The surface this binder covers on the target, a SUKH-3 domain containing protein from Streptomyces, mixes three kinds of ground: a helix rich in acidic side chains with greasy ones between them, strands carrying aromatic and charged residues, and loops that include a glycine-rich turn. Every complex here is a computed model, and each verdict on binding is read from those models, not from a measurement.

Target sequence: MTVTTRPRGEVERWLVRNGWEPGRDVSERVAEFIECAEDWAKREGFPAPVFDAARDFLRSYGLLELKAEKHPGRSLEINPAGGHESDYESIAELTEELGVRLFRVGFDMPEWGRILMDEAGRFYYLHWSGSYVLGNDVYEALGNWLVNNLEELD

Starting binder, a 91-residue minibinder: SLIDLSSEELLELLKEMIEEMKELAKKAKDSDDPEDFEKYDKIFNEYFDESFEIQKELAKRDVELSEEFYEYMREAYDLRIDFKLLARRNQ

The binder meets this surface with its second and third helices. Helix 2 runs along target H84, W112 and W128; helix 3 spans target E65 and E77, the loop at A81 and G82, and the helix from E32 to W40. The starting binder is the first baseline.

### Candidate 1: A59K/Y77H

Binder A59, on helix 2, has no steady target contact. Binder Y77, on helix 3, lies against target W112. In the event of A59K/Y77H, predicted affinity will probably stay put, so the baseline is kept. K59 forms a salt bridge with target E111, and H77 touches F107 and W112, but binder M73 loses its contact with W112. The new charge pair may simply be offset by that loss; the two substitutions are not separated.

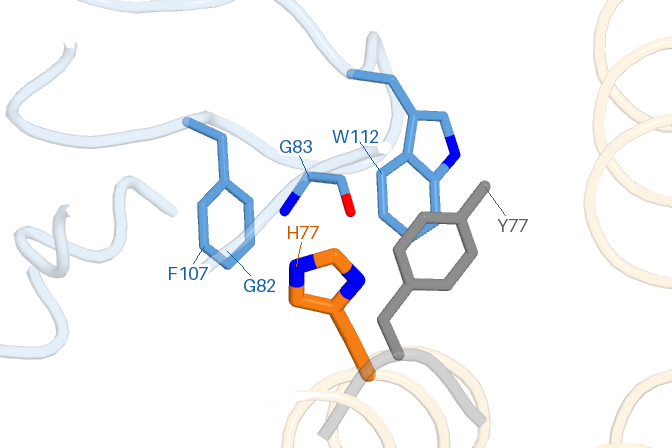
Y77H with target residues G82, G83, F107 and W112; the old side chain is gray, the new one orange and the target blue. Only one of the repeated predictions is pictured each time, with dashes for its possible hydrogen bonds; the text counts only contacts that most of the models share.

### Candidate 2: K56V/R74L

Binder K56 rests on target W128 from helix 2. Binder R74, on helix 3, forms salt bridges with target E65 and E77 and a hydrogen bond to S75. Honestly, the K56V/R74L mutant looks like a step backward in the models, and the baseline stays. V56 has no steady contact, while L74 touches only F107. Leucine cannot answer the two glutamates' charge, which probably contributes, though the shorter residue at 56 may cost something too.

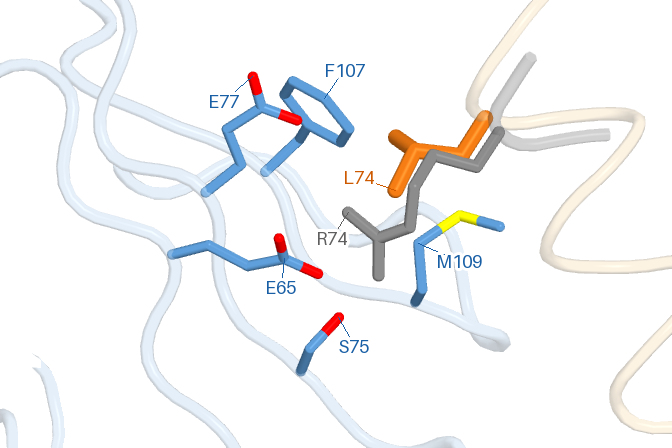
R74L with target residues E65, S75, E77, F107 and M109.

### Candidate 3: R74K/A87V/R88M

All three positions sit on helix 3. Binder R74 holds target E65, S75 and E77 as before; A87 has no steady contact; R88 lies over E35, C36 and D39, with salt bridges to E35 and D39. Entry for the R74K/A87V/R88M variant. Predicted verdict: improved binder, and the new baseline. K74 keeps the salt bridge with E77 and touches E65 and M109, V87 reaches W40, and M88 covers E32, E35, C36 and D39. Added nonpolar contact may outweigh the lost charge pairs, but no single substitution can claim the gain.

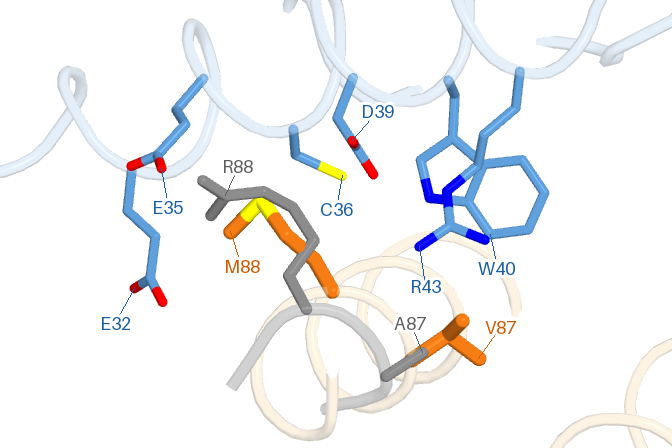
R88M and A87V with target residues E32, E35, C36, D39, W40 and R43.

### Candidate 4: I81T/K84S

Binder I81, on helix 3, fills in against target F33, A81 and G82. One turn on, K84 lies along W40, pairs with E85 and hydrogen-bonds to the backbone of A81. Comment attached to I81T/K84S: seems to hurt binding, as predicted, so the baseline holds. T81 keeps F33 and A81 but loses G82; S84 keeps only W40. Serine is too short and uncharged to replace the lysine's pairing with E85, a likely part of the cost alongside the more polar threonine.

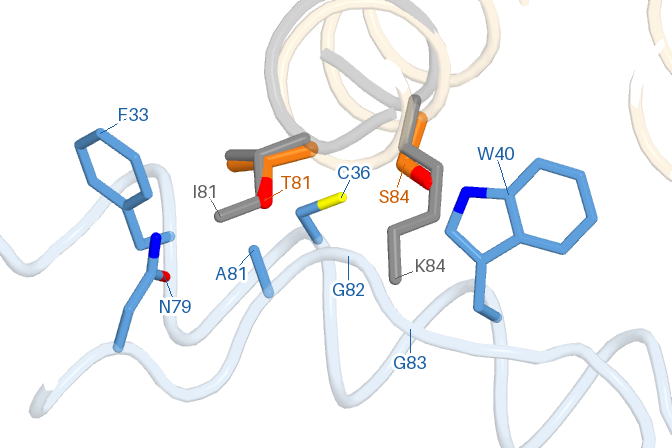
K84S and I81T with target residues F33, C36, W40, N79, A81, G82 and G83.

### Candidate 5: K26D

Binder K26 is on helix 1 and has no steady target contact. Carrying K26D, the modelled complex appears as stable as the baseline, which is retained. D26 has no steady contact either. Even a reversal of charge probably matters little this far from the interface.

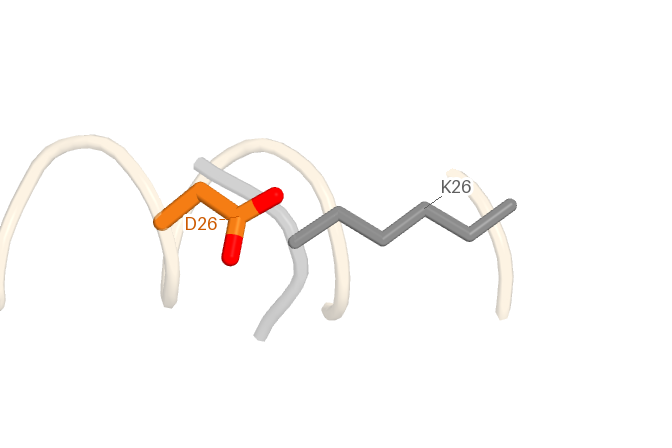
K26D, with no target residue close enough to be drawn.

### Candidate 6: Q55V/Y77M

Binder Q55, on helix 2, only grazes target P110. Binder Y77, on helix 3, touches F107, M109 and W112. The Q55V/Y77M variant is predicted to engage the target more strongly than the baseline did, and it takes over as baseline. V55 now sits against W112; M77 gives up M109 but adds G82 and G83. Binder K74 also gains a salt bridge with E65. Nonpolar side chains plausibly suit this aromatic patch, though the pair is tested only together.

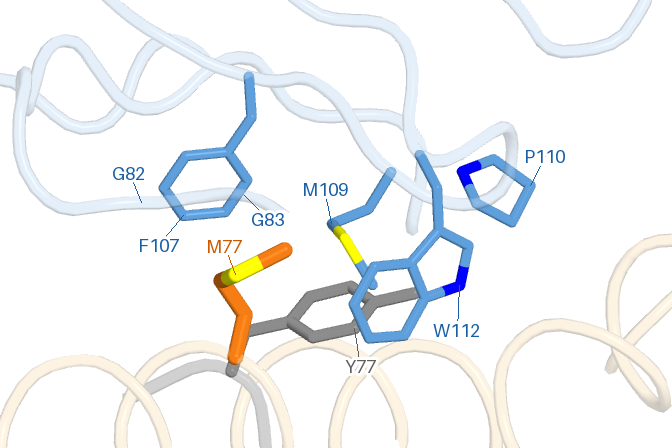
Y77M with target residues G82, G83, F107, M109, P110 and W112.

### Candidate 7: F52Y/A59Q

Both residues are on helix 2. Binder F52 lies on target W112, and A59 makes only slight contact with E111 and W128. In the event of F52Y/A59Q, affinity for the target will probably increase, by these predictions; the double substitution is carried forward. Y52 touches H84 and W112 and hydrogen-bonds to R114. Q59 hydrogen-bonds to W128 and to the backbone of P110 and E111. The K74 salt bridge with E65 disappears. Added polar groups that find partners are the likely benefit, with the credit shared.

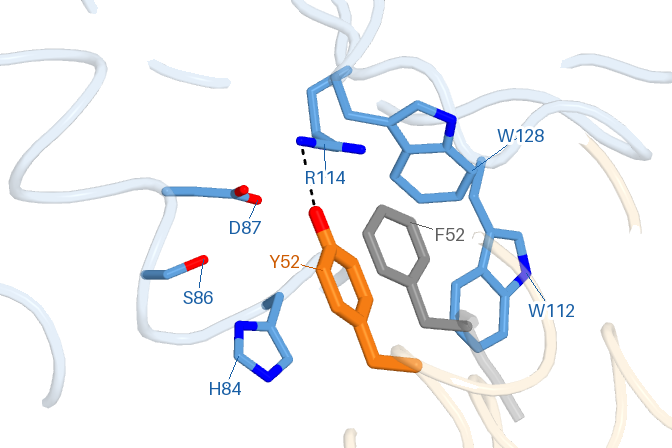
F52Y with target residues H84, S86, D87, W112, R114 and W128.

### Candidate 8: L65V

Binder L65 is in the loop before helix 3, without a steady target contact. Honestly, the L65V mutant looks like an improvement in the models, and it becomes the baseline. V65 makes only a faint contact with target P110. That is little to explain the gain, and the contacts offer no firmer reason.

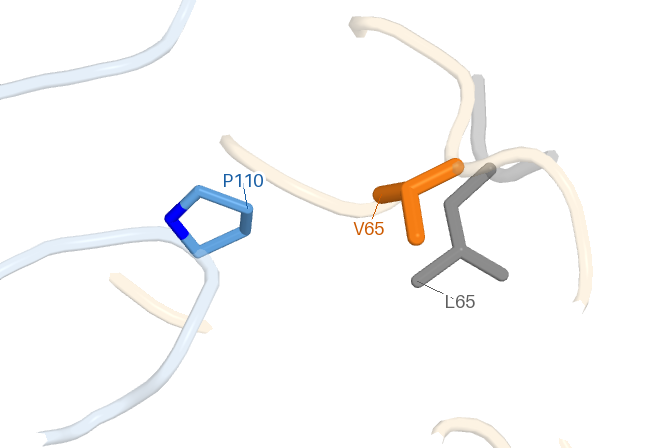
L65V with target residue P110.

### Candidate 9: D78R/I81M/L85N

These substitutions all fall on helix 3. Binder D78 sits near target E77, an unfavorable like-charge pairing. I81 touches F33, A81, G82 and F107, and L85 nestles against E32, F33 and C36. Entry for the D78R/I81M/L85N variant. Predicted verdict: severely impaired binder; the baseline is unchanged. The model no longer places the binder reliably, so no new contacts can be read. Polar asparagine in place of a leucine beside F33 is a plausible contributor, but the three effects cannot be untangled.

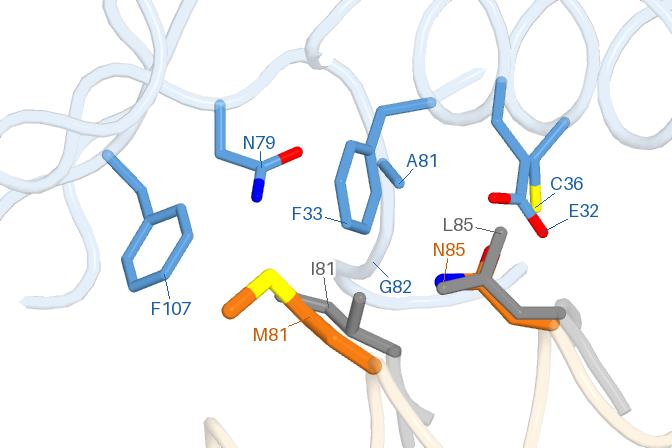
I81M and L85N with target residues E32, F33, C36, N79, A81, G82 and F107.

### Candidate 10: K56R/I81F

Binder K56 rests on target W128, and binder I81 again covers F33, A81, G82 and F107. Comment attached to K56R/I81F: seems to hurt predicted binding, and by a wide margin, so the baseline remains. R56 still lies on W128. F81 keeps F33 and A81 and gains C36, but loses G82 and F107; binder Q59 also loses its hydrogen bond to H127. Phenylalanine is probably too bulky for the isoleucine's place, although the pair is not split.

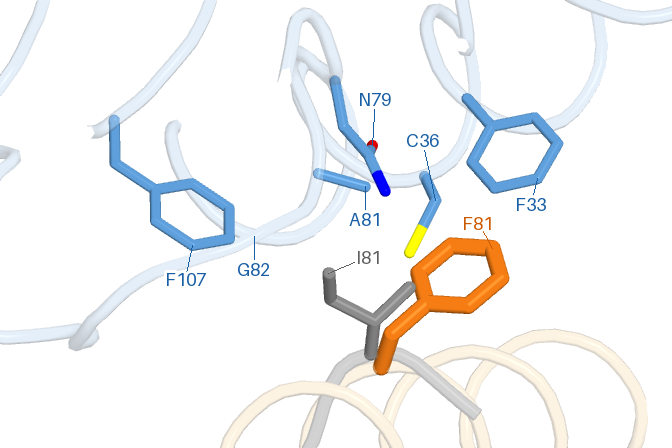
I81F with target residues F33, C36, N79, A81, G82 and F107.

### Candidate 11: K60E/A76W

Binder K60, on helix 2, lies on target W128; binder A76, on helix 3, sits against W112. Carrying K60E/A76W, the modelled complex appears far less stable than the baseline, which stays in place. E60 hardly meets W128. W76 still touches W112, yet binder V55 loses that same residue and Q59 loses its hydrogen bond to H127. The large tryptophan probably crowds its neighbors, with an unknown share due to K60E.

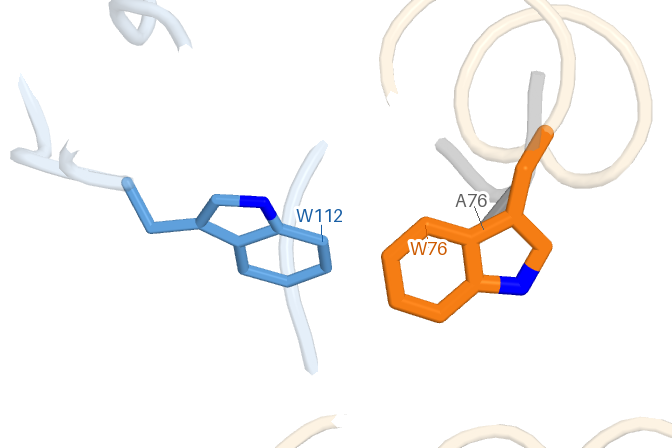
A76W with target residue W112.

### Candidate 12: Y70G/L85N/V87G

On helix 3, binder Y70 touches target G73 and P110, L85 covers E32, F33 and C36, and V87 meets W40. The Y70G/L85N/V87G variant is predicted to engage the target much less strongly than the baseline did; nothing is carried forward. G70 and G87 keep only marginal contacts, and N85 exchanges its nonpolar contacts for a hydrogen bond to E32. Losing three nonpolar side chains at once is the likely cause, with no way to rank them.

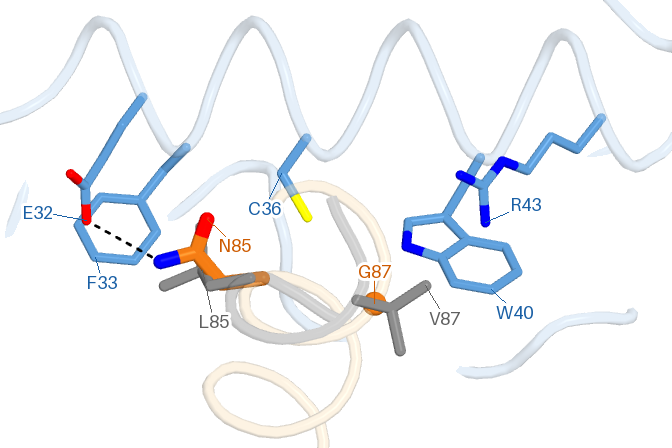
L85N and V87G with target residues E32, F33, C36, W40 and R43.

### Candidate 13: M88F

Binder M88, near the end of helix 3, covers target E32, E35, C36 and D39. In the event of M88F, predicted affinity will probably stay put, and methionine remains in the baseline. F88 touches the same four residues, while K74 loses its salt bridge with E77. The position apparently tolerates either large nonpolar side chain.

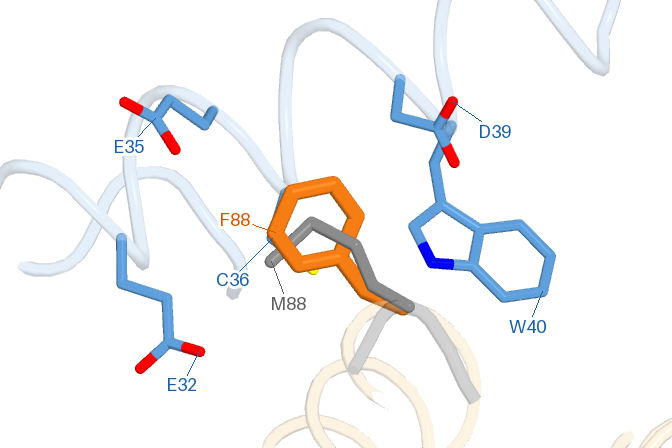
M88F with target residues E32, E35, C36, D39 and W40.

### Candidate 14: M88I

The same binder methionine, with the same four target contacts, is replaced by isoleucine. Honestly, the M88I mutant looks like a step backward in the models, and the baseline stands. I88 keeps C36 and D39 and adds W40, but loses E32 and E35. Isoleucine is nonpolar too, so its shorter reach is the likelier problem.

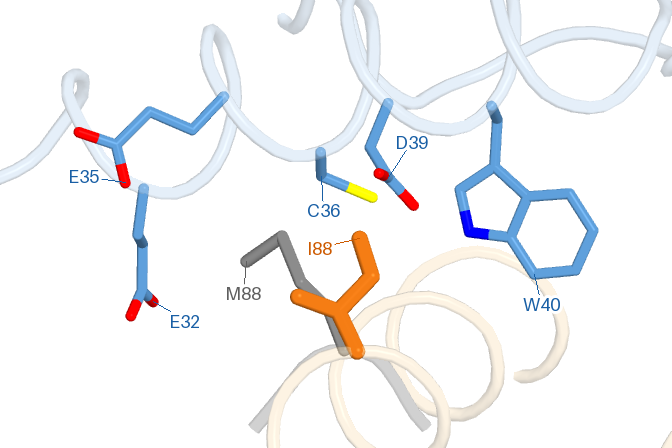
M88I with target residues E32, E35, C36, D39 and W40.

### Candidate 15: M73A

Binder M73, on helix 3, touches target M109, P110 and W112. Entry for the M73A variant. Predicted verdict: improved binder, and the new baseline. A73 gives up M109 but keeps P110 and W112, and its backbone hydrogen-bonds to W112. Binder V65 and F69 now rest on P110, and Y70 reaches R74 of the target. The smaller side chain may let these neighbors come closer.

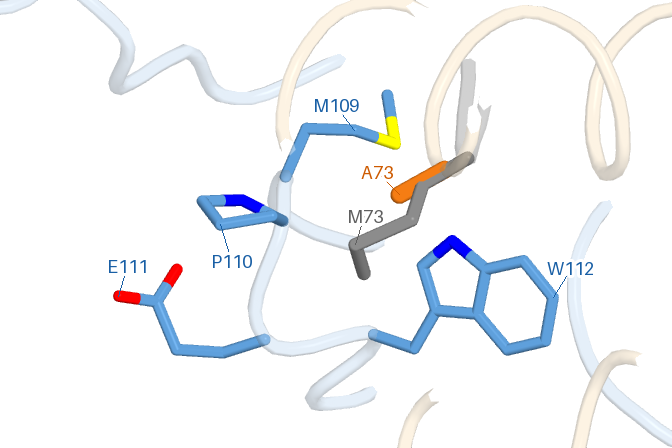
M73A with target residues M109, P110, E111 and W112.

### Candidate 16: A73S

Binder A73 touches target P110 and W112, with its backbone hydrogen bond to W112. Comment attached to A73S: seems not to matter for predicted binding, so alanine stays in the baseline. S73 makes the same contacts, including the backbone bond. Both residues are small, and the added hydroxyl finds no listed partner.

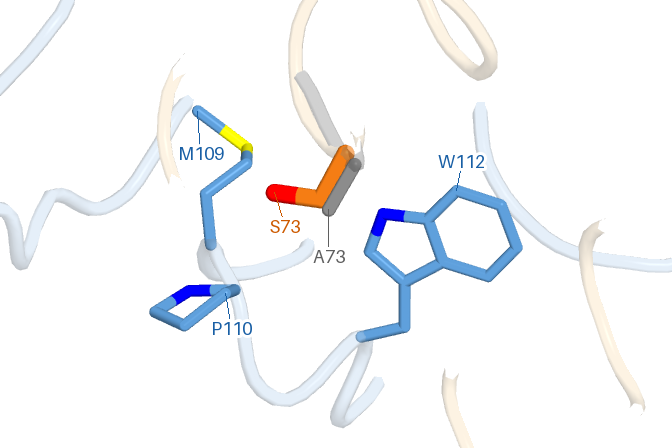
A73S with target residues M109, P110 and W112.

### Candidate 17: F48L

Binder F48, on helix 2, lies against target H84 and W112. Carrying F48L, the modelled complex appears far less stable than the baseline, which is kept. L48 still touches both residues, but binder Q59 loses its hydrogen bonds to H127 and to the backbone of E111. Loss of the aromatic ring beside H84 and W112 is a likely factor; the contacts at position 48 alone do not explain so large a drop.

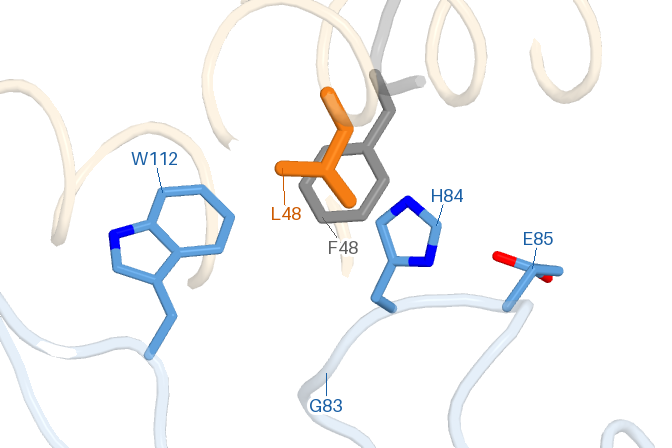
F48L with target residues G83, H84, E85 and W112.

### The design that stands

The best design is the M73A variant from candidate 15, which also carries F52Y, Q55V, A59Q, L65V, R74K, Y77M, A87V and R88M. It is predicted to bind far better than the starting binder.

Final binder: SLIDLSSEELLELLKEMIEEMKELAKKAKDSDDPEDFEKYDKIFNEYFDESYEIVKELQKRDVEVSEEFYEYAKEAMDLRIDFKLLVMRNQ

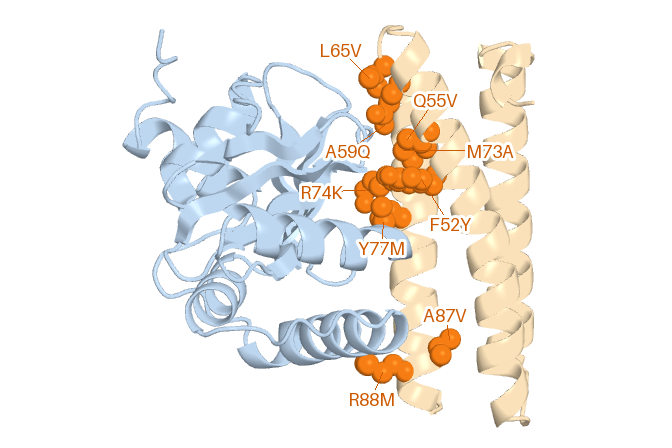
The whole final complex, with the target pale blue, the binder pale orange and the side chains that differ from the start shown as orange spheres.

### What this target wants from a binder

The predictions favor a helix 2 that brings aromatic and nonpolar side chains to target W112. F48 has the clearest support, since leucine alone costs a great deal there. Tyrosine at 52 and valine at 55 appear in improved designs, as does glutamine at 59, where hydrogen bonds around P110, E111 and W128 are available; each arrived with a partner, so its own share is unknown.

On helix 3, the models favor a small residue at 73, where alanine beats methionine and serine matches alanine. A positive charge at 74 suits target E65 and E77. Methionine at 77 seems a good fit near G82, G83 and W112. Isoleucine at 81 and leucine at 85 look worth keeping beside F33: every replacement tried at either position came in a weaker design, though never alone. Lysine at 84 likewise looks useful near W40 and E85. At 88, a long or large nonpolar side chain is favored; methionine and phenylalanine score alike in prediction, and isoleucine falls behind.

What to avoid, with the doubt that combined substitutions leave, is asparagine at 85, extra bulk at 76 or 81, and loss of the positive charge at 74. The valine at 65 is favored by itself, but its contacts do not say why.